# Shaping a Minibinder Against a Eubacterium Hpt Domain

The surface covered by the binder was a mostly helical face of an Hpt domain-containing protein from Eubacterium. It combined a hydrophobic patch of phenylalanine and leucine, a stretch of small and polar residues, and many charged side chains. The binder was a helical miniprotein of 66 residues.

Target sequence: MDILEGLGSIGIDLETVLQRFSNNAALLERFVLKFPKDETYDALKQAVADKDYERIEREAHTLKGTAANLGFDLLSERAAEMVEKVRRNDCADLEPVFEALSEEYGKIIAVIEGKG

Starting binder sequence: SAAEEIEALMDRALRESRDPATARRALALYREIFAEIMENAGTPQAERDLEILRGQLRANVESALS

At the outset, binder residues Leu29, Tyr30, Ile33 and Leu53 gathered around target Phe31, while binder Ile52 and Gln56 rested against target Phe21. Salt bridges linked the binder to target Arg30, Lys34, Arg58 and Glu59, among others.

All structures and changes in binding described here were computational predictions, not laboratory measurements. Each candidate was made from, and compared with, the best design up to that point, called the parent sequence.

## 1. Ser63 to Asn

Mutating binder Ser63 to Asn was predicted to boost binding greatly. The serine, in helix 3, had no stable partner, whereas asparagine formed backbone-mediated hydrogen bonds with target His61 and lay against target Gly65. Its longer amide side chain probably reached a surface that serine could not. Elsewhere, binder Asp49 gained contact with target Leu27, and binder Gln56 lost a hydrogen bond to the backbone of target Arg20. Asn63 was carried forward.

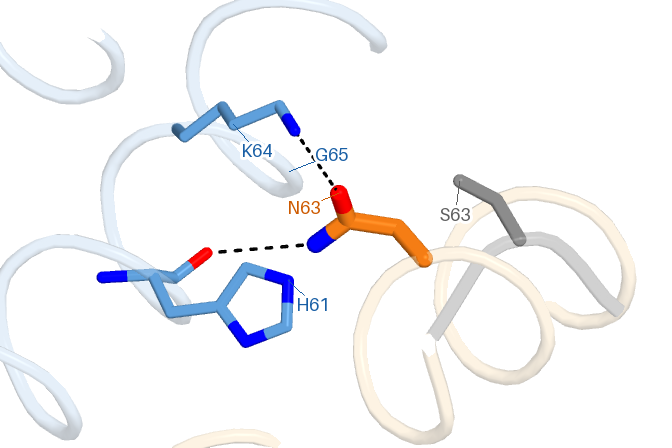
Binder Ser63 (gray) to Asn (orange), with target His61, Lys64 and Gly65 in blue. Dashes in these pictures mark polar contacts in a single prediction; only those that persist from model to model count as bonds in the text.

## 2. Arg18 to Trp

With Arg18 changed to Trp, the candidate was a poorer predicted binder. In a binder loop, the arginine had formed a salt bridge with target Glu57. Tryptophan leaned against target Arg58 instead, and this packing apparently did not repay the lost charge pair. Arg18 was retained.

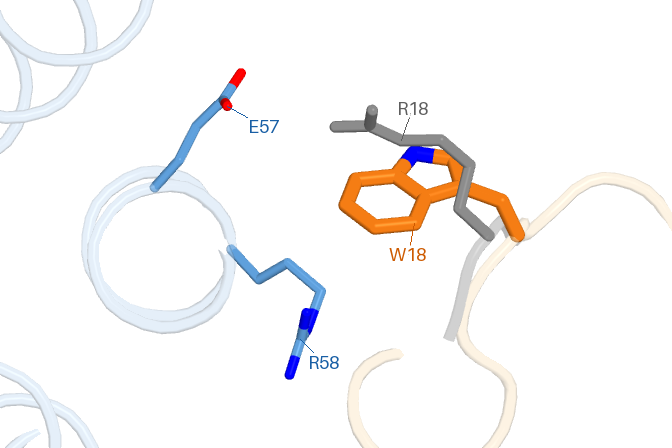
Binder Arg18 to Trp, beside target Glu57 and Arg58.

## 3. Asn60 to Phe

The modelled interface improved when binder Asn60 was mutated to Phe. From helix 3, asparagine had only grazed target Gly65, Thr66 and Asn69. The phenyl ring settled against target Thr62, and binder Thr22 gained a hydrogen bond to target Glu59. The small residues in this part of the target plausibly left room for a broad ring. Phe60 entered the parent sequence.

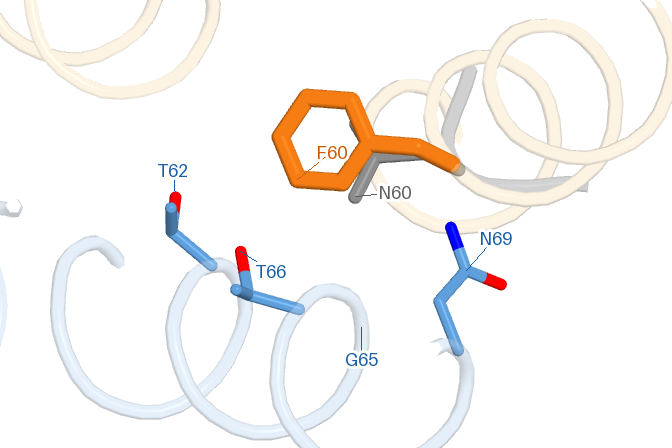
Binder Asn60 to Phe, with target Thr62, Gly65, Thr66 and Asn69.

## 4. Phe60 to Tyr

Changing binder Phe60 to Tyr decreased predicted affinity. Packing against target Thr62 gave way to glancing contact with Thr62, Thr66 and Asn69. Tyrosine differs only by a hydroxyl, which found no hydrogen bond on the target and may have displaced the ring. The parent sequence kept Phe60.

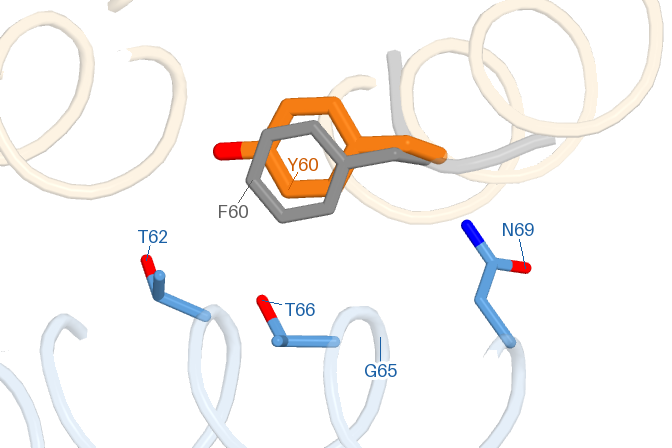
Binder Phe60 to Tyr, with target Thr62, Gly65, Thr66 and Asn69.

## 5. Arg25 to Gln, Gln45 to Ser and Gln56 to Asn

Together, the binder mutations Arg25 to Gln, Gln45 to Ser and Gln56 to Asn were predicted to diminish binding. In helix 2, Gln25 replaced a salt bridge to target Glu59 with hydrogen bonds to target Thr40 and Glu59. In helix 3, Ser45 gave up a faint contact with target Asn24, and the shorter Asn56 lost its packing against target Phe21 and Asn69 and its backbone hydrogen bond to the latter. Binder Phe60 also slipped off target Thr62. Shortening residue 56 was a plausible cause, but no mutation was tested alone. None was kept.

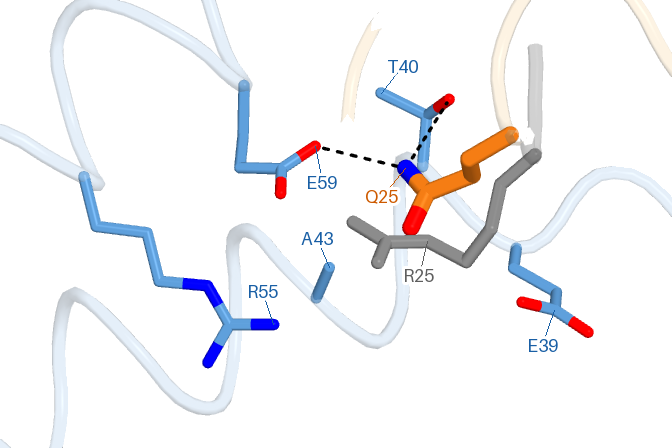
Binder Arg25 to Gln, with target Glu39, Thr40, Ala43, Arg55 and Glu59.

## 6. Ala26 to Gly

Replacing Ala26 with Gly produced a better predicted binder. Either residue, in binder helix 2, only brushed target Asp38, Thr40 and Thr62, so the direct contacts did not explain the gain. Neighboring binder Arg25 now reached target Ala43, suggesting that removal of the methyl group let the helix sit closer. Gly26 was adopted.

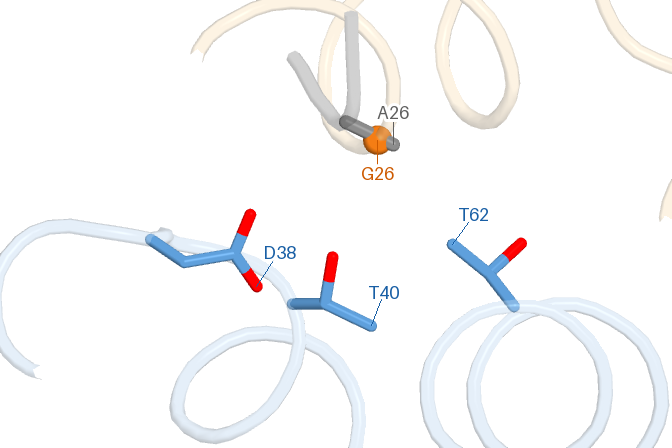
Binder Ala26 to Gly, near target Asp38, Thr40 and Thr62.

## 7. Asp19 to Glu, Thr22 to Lys and Phe60 to Leu

The modelled interface deteriorated sharply with the binder mutations Asp19 to Glu, Thr22 to Lys and Phe60 to Leu. Glu19 preserved the loop's salt bridge with target Arg58 but approached the like charge of target Glu59. Lys22, in helix 2, hydrogen bonded to target Thr62 in place of Glu59. Leu60 merely skimmed target Thr62, where the phenyl ring had rested. Each change could have contributed, and all were discarded.

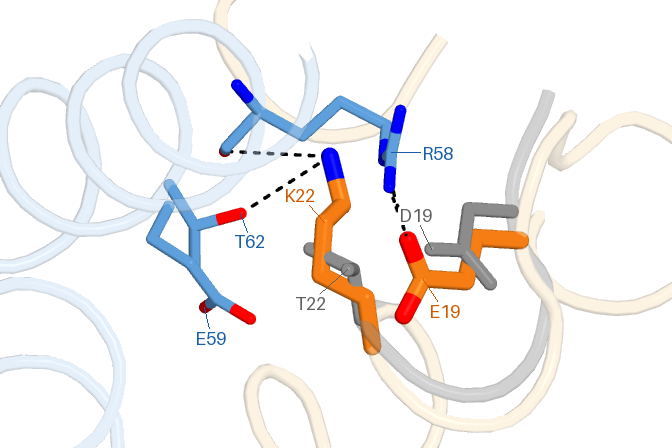
Binder Thr22 to Lys and Asp19 to Glu, with target Arg58, Glu59 and Thr62.

## 8. Phe60 to Pro

Predicted affinity fell when binder Phe60 became Pro. Contact with target Thr62 disappeared, leaving a light touch on target Asn69. Binder Asn63 came to rest against target His61 but lost a backbone hydrogen bond to it, along with its contact with target Gly65. Proline lacks both an aromatic face and a backbone NH, so it may also have distorted helix 3. Phe60 stayed.

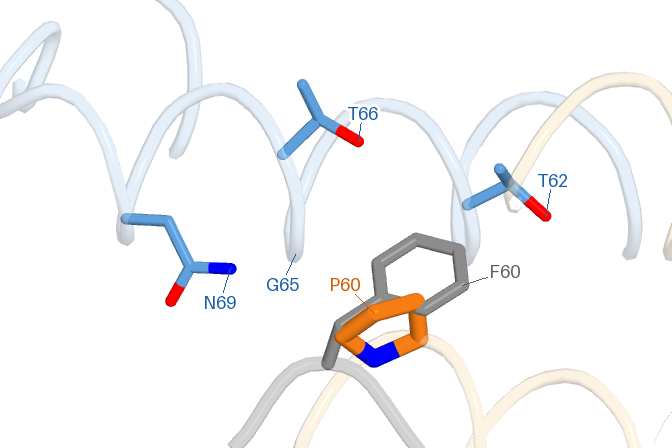
Binder Phe60 to Pro, with target Thr62, Gly65, Thr66 and Asn69.

## 9. Asp19 to Glu

On its own, binder Asp19 to Glu was predicted to diminish binding. Glutamate still lay against target Arg58, but here the salt bridge was absent. Contacts from binder Gln56 to target Phe31 and from binder Ser66 to target His61 also vanished. Since the charge was unchanged, the shorter acid probably fitted this loop better. Asp19 remained.

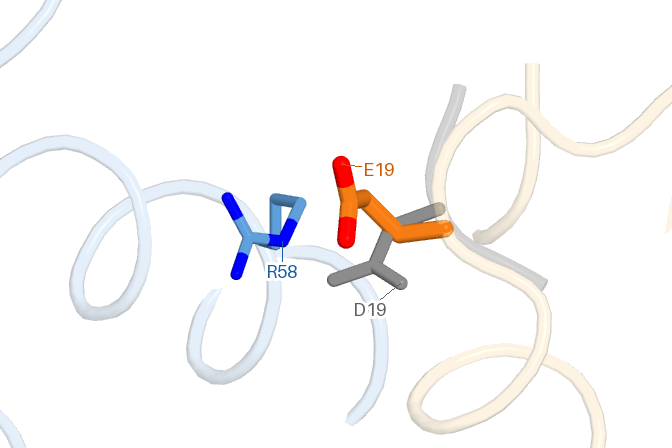
Binder Asp19 to Glu, beside target Arg58.

## 10. Glu32 to Ser, Asp49 to Glu and Phe60 to Trp

Combining the binder mutations Glu32 to Ser, Asp49 to Glu and Phe60 to Trp increased predicted affinity. Ser32, in helix 2, held target Lys34 by a hydrogen bond instead of a salt bridge. Glu49, in helix 3, stayed against target Leu27 and traded a hydrogen bond with target Asn24 for a salt bridge with target Arg30.

Where phenylalanine had covered target Thr62, Trp60 spread across Thr62, Gly65 and Thr66 and hydrogen bonded to Thr66. An indole offers a wide face and an NH donor, which seemed well suited to this partly polar surface, although its contribution was not isolated. All three mutations joined the parent sequence.

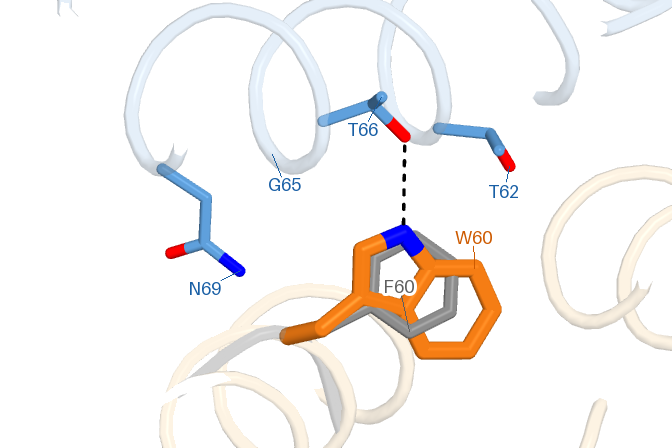
Binder Phe60 to Trp, with target Thr62, Gly65, Thr66 and Asn69.

## 11. Asn63 to Asp

Mutating binder Asn63 to Asp left predicted binding about the same. Aspartate kept the backbone hydrogen bond to target His61 but lost the side chain's bonds to it and the contact with target Gly65. Binder Ser66 also released that histidine. A new salt bridge with target Lys64 appeared to compensate. The parent sequence retained Asn63.

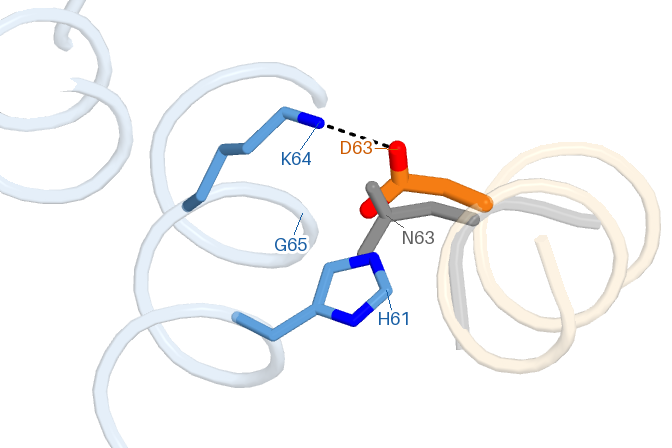
Binder Asn63 to Asp, with target His61, Lys64 and Gly65.

## 12. Leu29 to Trp

The Leu29 to Trp candidate was a far poorer predicted binder. Leucine, in binder helix 2, had fitted against target Phe31 and Lys34, and tryptophan additionally reached target Asp38, Thr66 and Leu70. However, binder Arg25 lost its packing with target Glu39 and Ala43, as did binder Ile33 with target Arg30. The bulky ring probably wedged the helix away, gaining contacts at its neighbors' expense. Leu29 was kept.

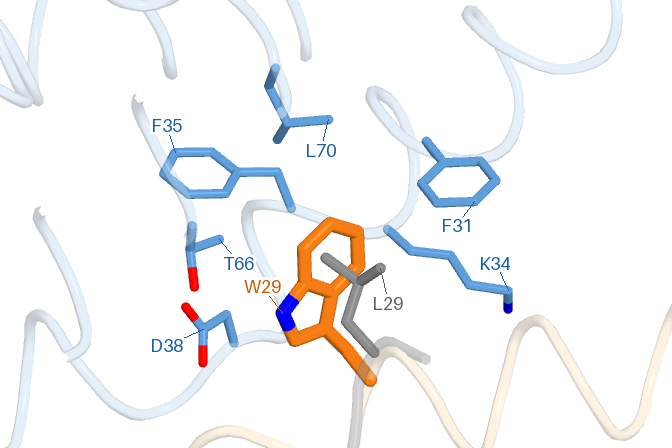
Binder Leu29 to Trp, among target Phe31, Lys34, Phe35, Asp38, Thr66 and Leu70.

## 13. Arg25 to Lys

Predicted affinity hardly moved when binder Arg25 was changed to Lys. Lysine lost contact with target Thr40 but reproduced the packing against target Glu39 and Ala43 and the salt bridge with Glu59. Like arginine, it sat near the positive charge of target Arg55. The two bases seemed interchangeable, and Arg25 stayed.

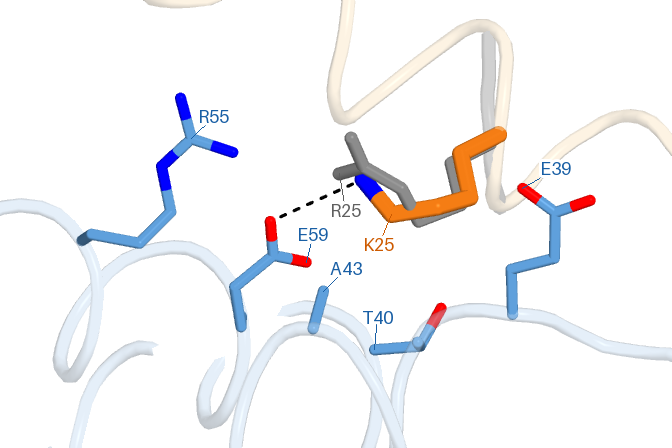
Binder Arg25 to Lys, with target Glu39, Thr40, Ala43, Arg55 and Glu59.

## 14. Glu36 to Asp

Shortening binder Glu36 to Asp made little difference to predicted binding. From helix 2, glutamate had paired with target Arg30 and Lys34, while aspartate reached only Lys34. The missing bridge may have been dispensable because binder Glu49 also engaged target Arg30. The mutation was not carried forward.

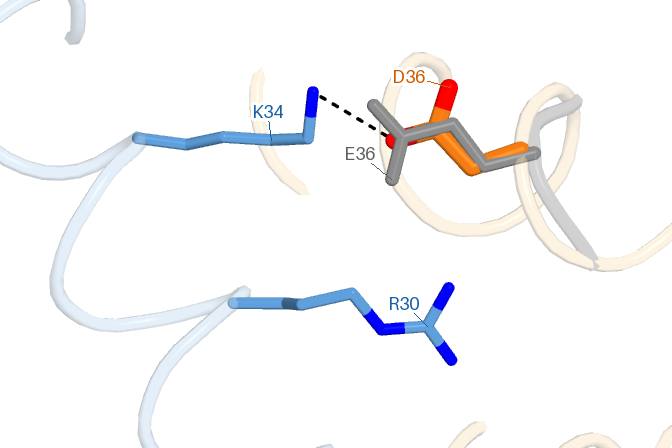
Binder Glu36 to Asp, beside target Arg30 and Lys34.

## 15. Thr22 to Trp

With binder Thr22 mutated to Trp, the modelled interface deteriorated. Threonine had nestled against target Arg58 and Glu59, hydrogen bonding to the latter. Tryptophan kept the arginine contact but shifted its other packing and its hydrogen bond to target Thr62. Binder Asp19 and Arg25 lost their packing with target Arg58 and Ala43, respectively, which suggested crowding by the large ring. Thr22 was retained.

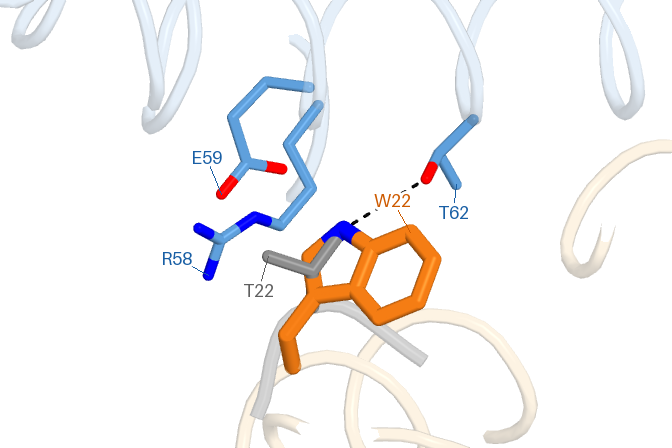
Binder Thr22 to Trp, with target Arg58, Glu59 and Thr62.

## 16. Arg25 to Glu

The charge reversal of binder Arg25 to Glu left predicted affinity essentially unchanged. Glutamate still touched target Glu39 but lost the salt bridge to target Glu59 and placed a negative charge near both acids. Binder Thr22 also lost its hydrogen bond to target Glu59. These contacts did not explain the tolerance, although relief of repulsion from target Arg55 might have helped. Arg25 remained in the parent sequence.

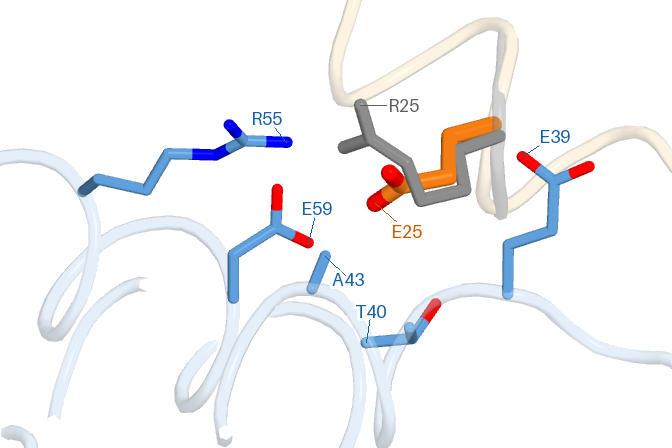
Binder Arg25 to Glu, with target Glu39, Thr40, Ala43, Arg55 and Glu59.

## 17. Gly26 to Asn, Ile33 to Val and Glu49 to Lys

A candidate carrying Gly26 to Asn, Ile33 to Val and Glu49 to Lys was a poorer predicted binder. Binder Asn26 added hydrogen bonds to target Thr40 and Thr62, yet nearby binder Thr22 and Arg25 lost contacts, perhaps through crowding. The smaller binder Val33 stayed on target Phe31 and Lys34 but no longer reached Arg30. Binder Lys49 remained against target Leu27 and forfeited the salt bridge with Arg30. The effects could not be separated, and none of the mutations was kept.

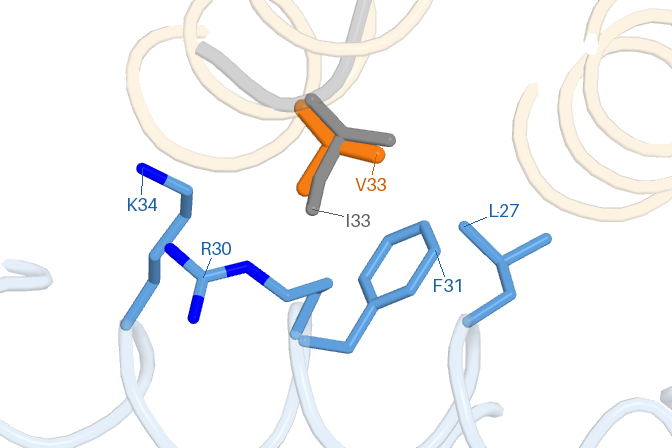
Binder Ile33 to Val, with target Leu27, Arg30, Phe31 and Lys34.

## 18. Glu49 to Asp

Returning binder Glu49 to Asp had no appreciable effect on predicted binding. Aspartate maintained the contact with target Leu27 and the salt bridge with Arg30, and added a hydrogen bond to target Asn24. Either acid therefore served, implying that the gain in candidate 10 came from binder Trp60, Ser32 or both. Glu49 stayed.

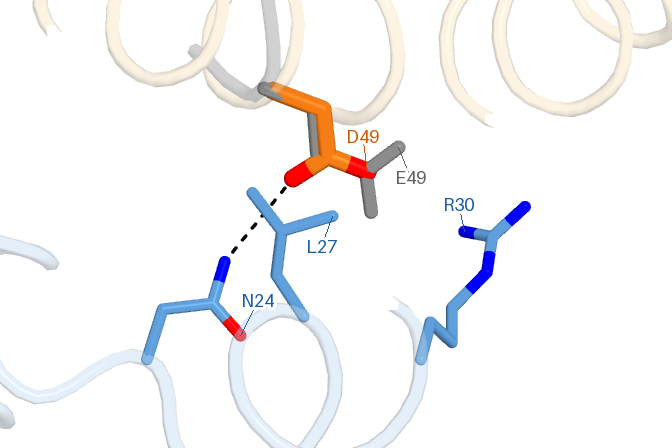
Binder Glu49 to Asp, with target Asn24, Leu27 and Arg30.

## 19. Thr22 to Gln

The modelled interface neither improved nor deteriorated noticeably when binder Thr22 became Gln. Glutamine left target Arg58, preserved the packing and hydrogen bond with target Glu59, and added a bond to target Thr62. Binder Arg25 meanwhile drew away from target Glu39 and Ala43. Gains and losses apparently balanced, and Thr22 was kept.

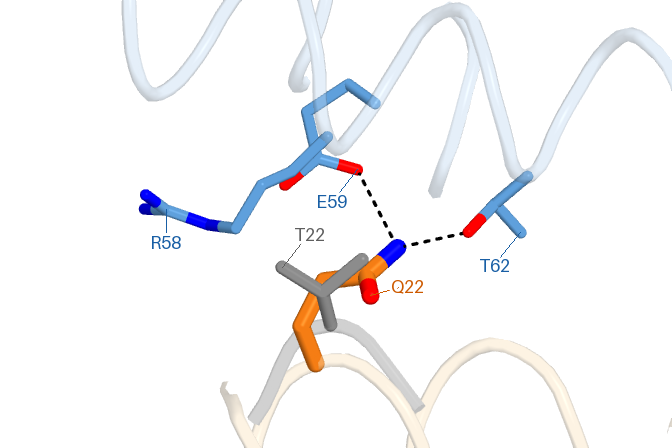
Binder Thr22 to Gln, with target Arg58, Glu59 and Thr62.

## The resulting design

Candidate 10 was the best overall and a far better predicted binder than the starting design. It carried Ala26 to Gly, Glu32 to Ser, Asp49 to Glu, Asn60 to Trp and Ser63 to Asn.

Final binder sequence: SAAEEIEALMDRALRESRDPATARRGLALYRSIFAEIMENAGTPQAERELEILRGQLRAWVENALS

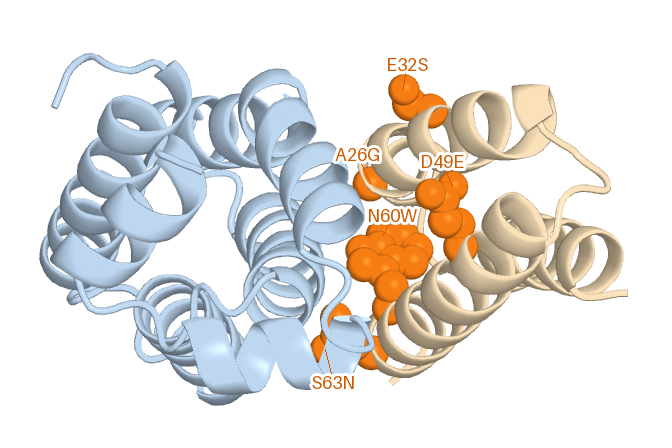
The final complex, with the target in pale blue, the binder in pale orange and side chains that differ from the start as orange spheres.

## What this target wanted from a binder

On binder helix 3, the predictions favored Asn or Asp at position 63, hydrogen bonding to target His61, and an aromatic ring at position 60 over target Thr62. The best design had Trp there, and Phe outperformed Asn, Tyr and Pro. Around target Phe31 and Phe21, the modelled interface rested on binder Leu29, Tyr30, Ile33, Ile52, Leu53 and Gln56, a largely hydrophobic set in which only position 29 was varied alone.

In the binder loop, the predictions favored Arg18 and Asp19 opposite target Glu57 and Arg58. Other charged sites were more forgiving: binder positions 36 and 49 accepted either acid, and position 25 tolerated even a reversed charge.

Along helix 2, the predictions favored Thr or Gln at position 22, Gly at 26 and Leu at 29. The main thing to avoid there was excess bulk, since tryptophan at 22 or 29 made new contacts while disrupting those of its neighbors, and predicted affinity decreased.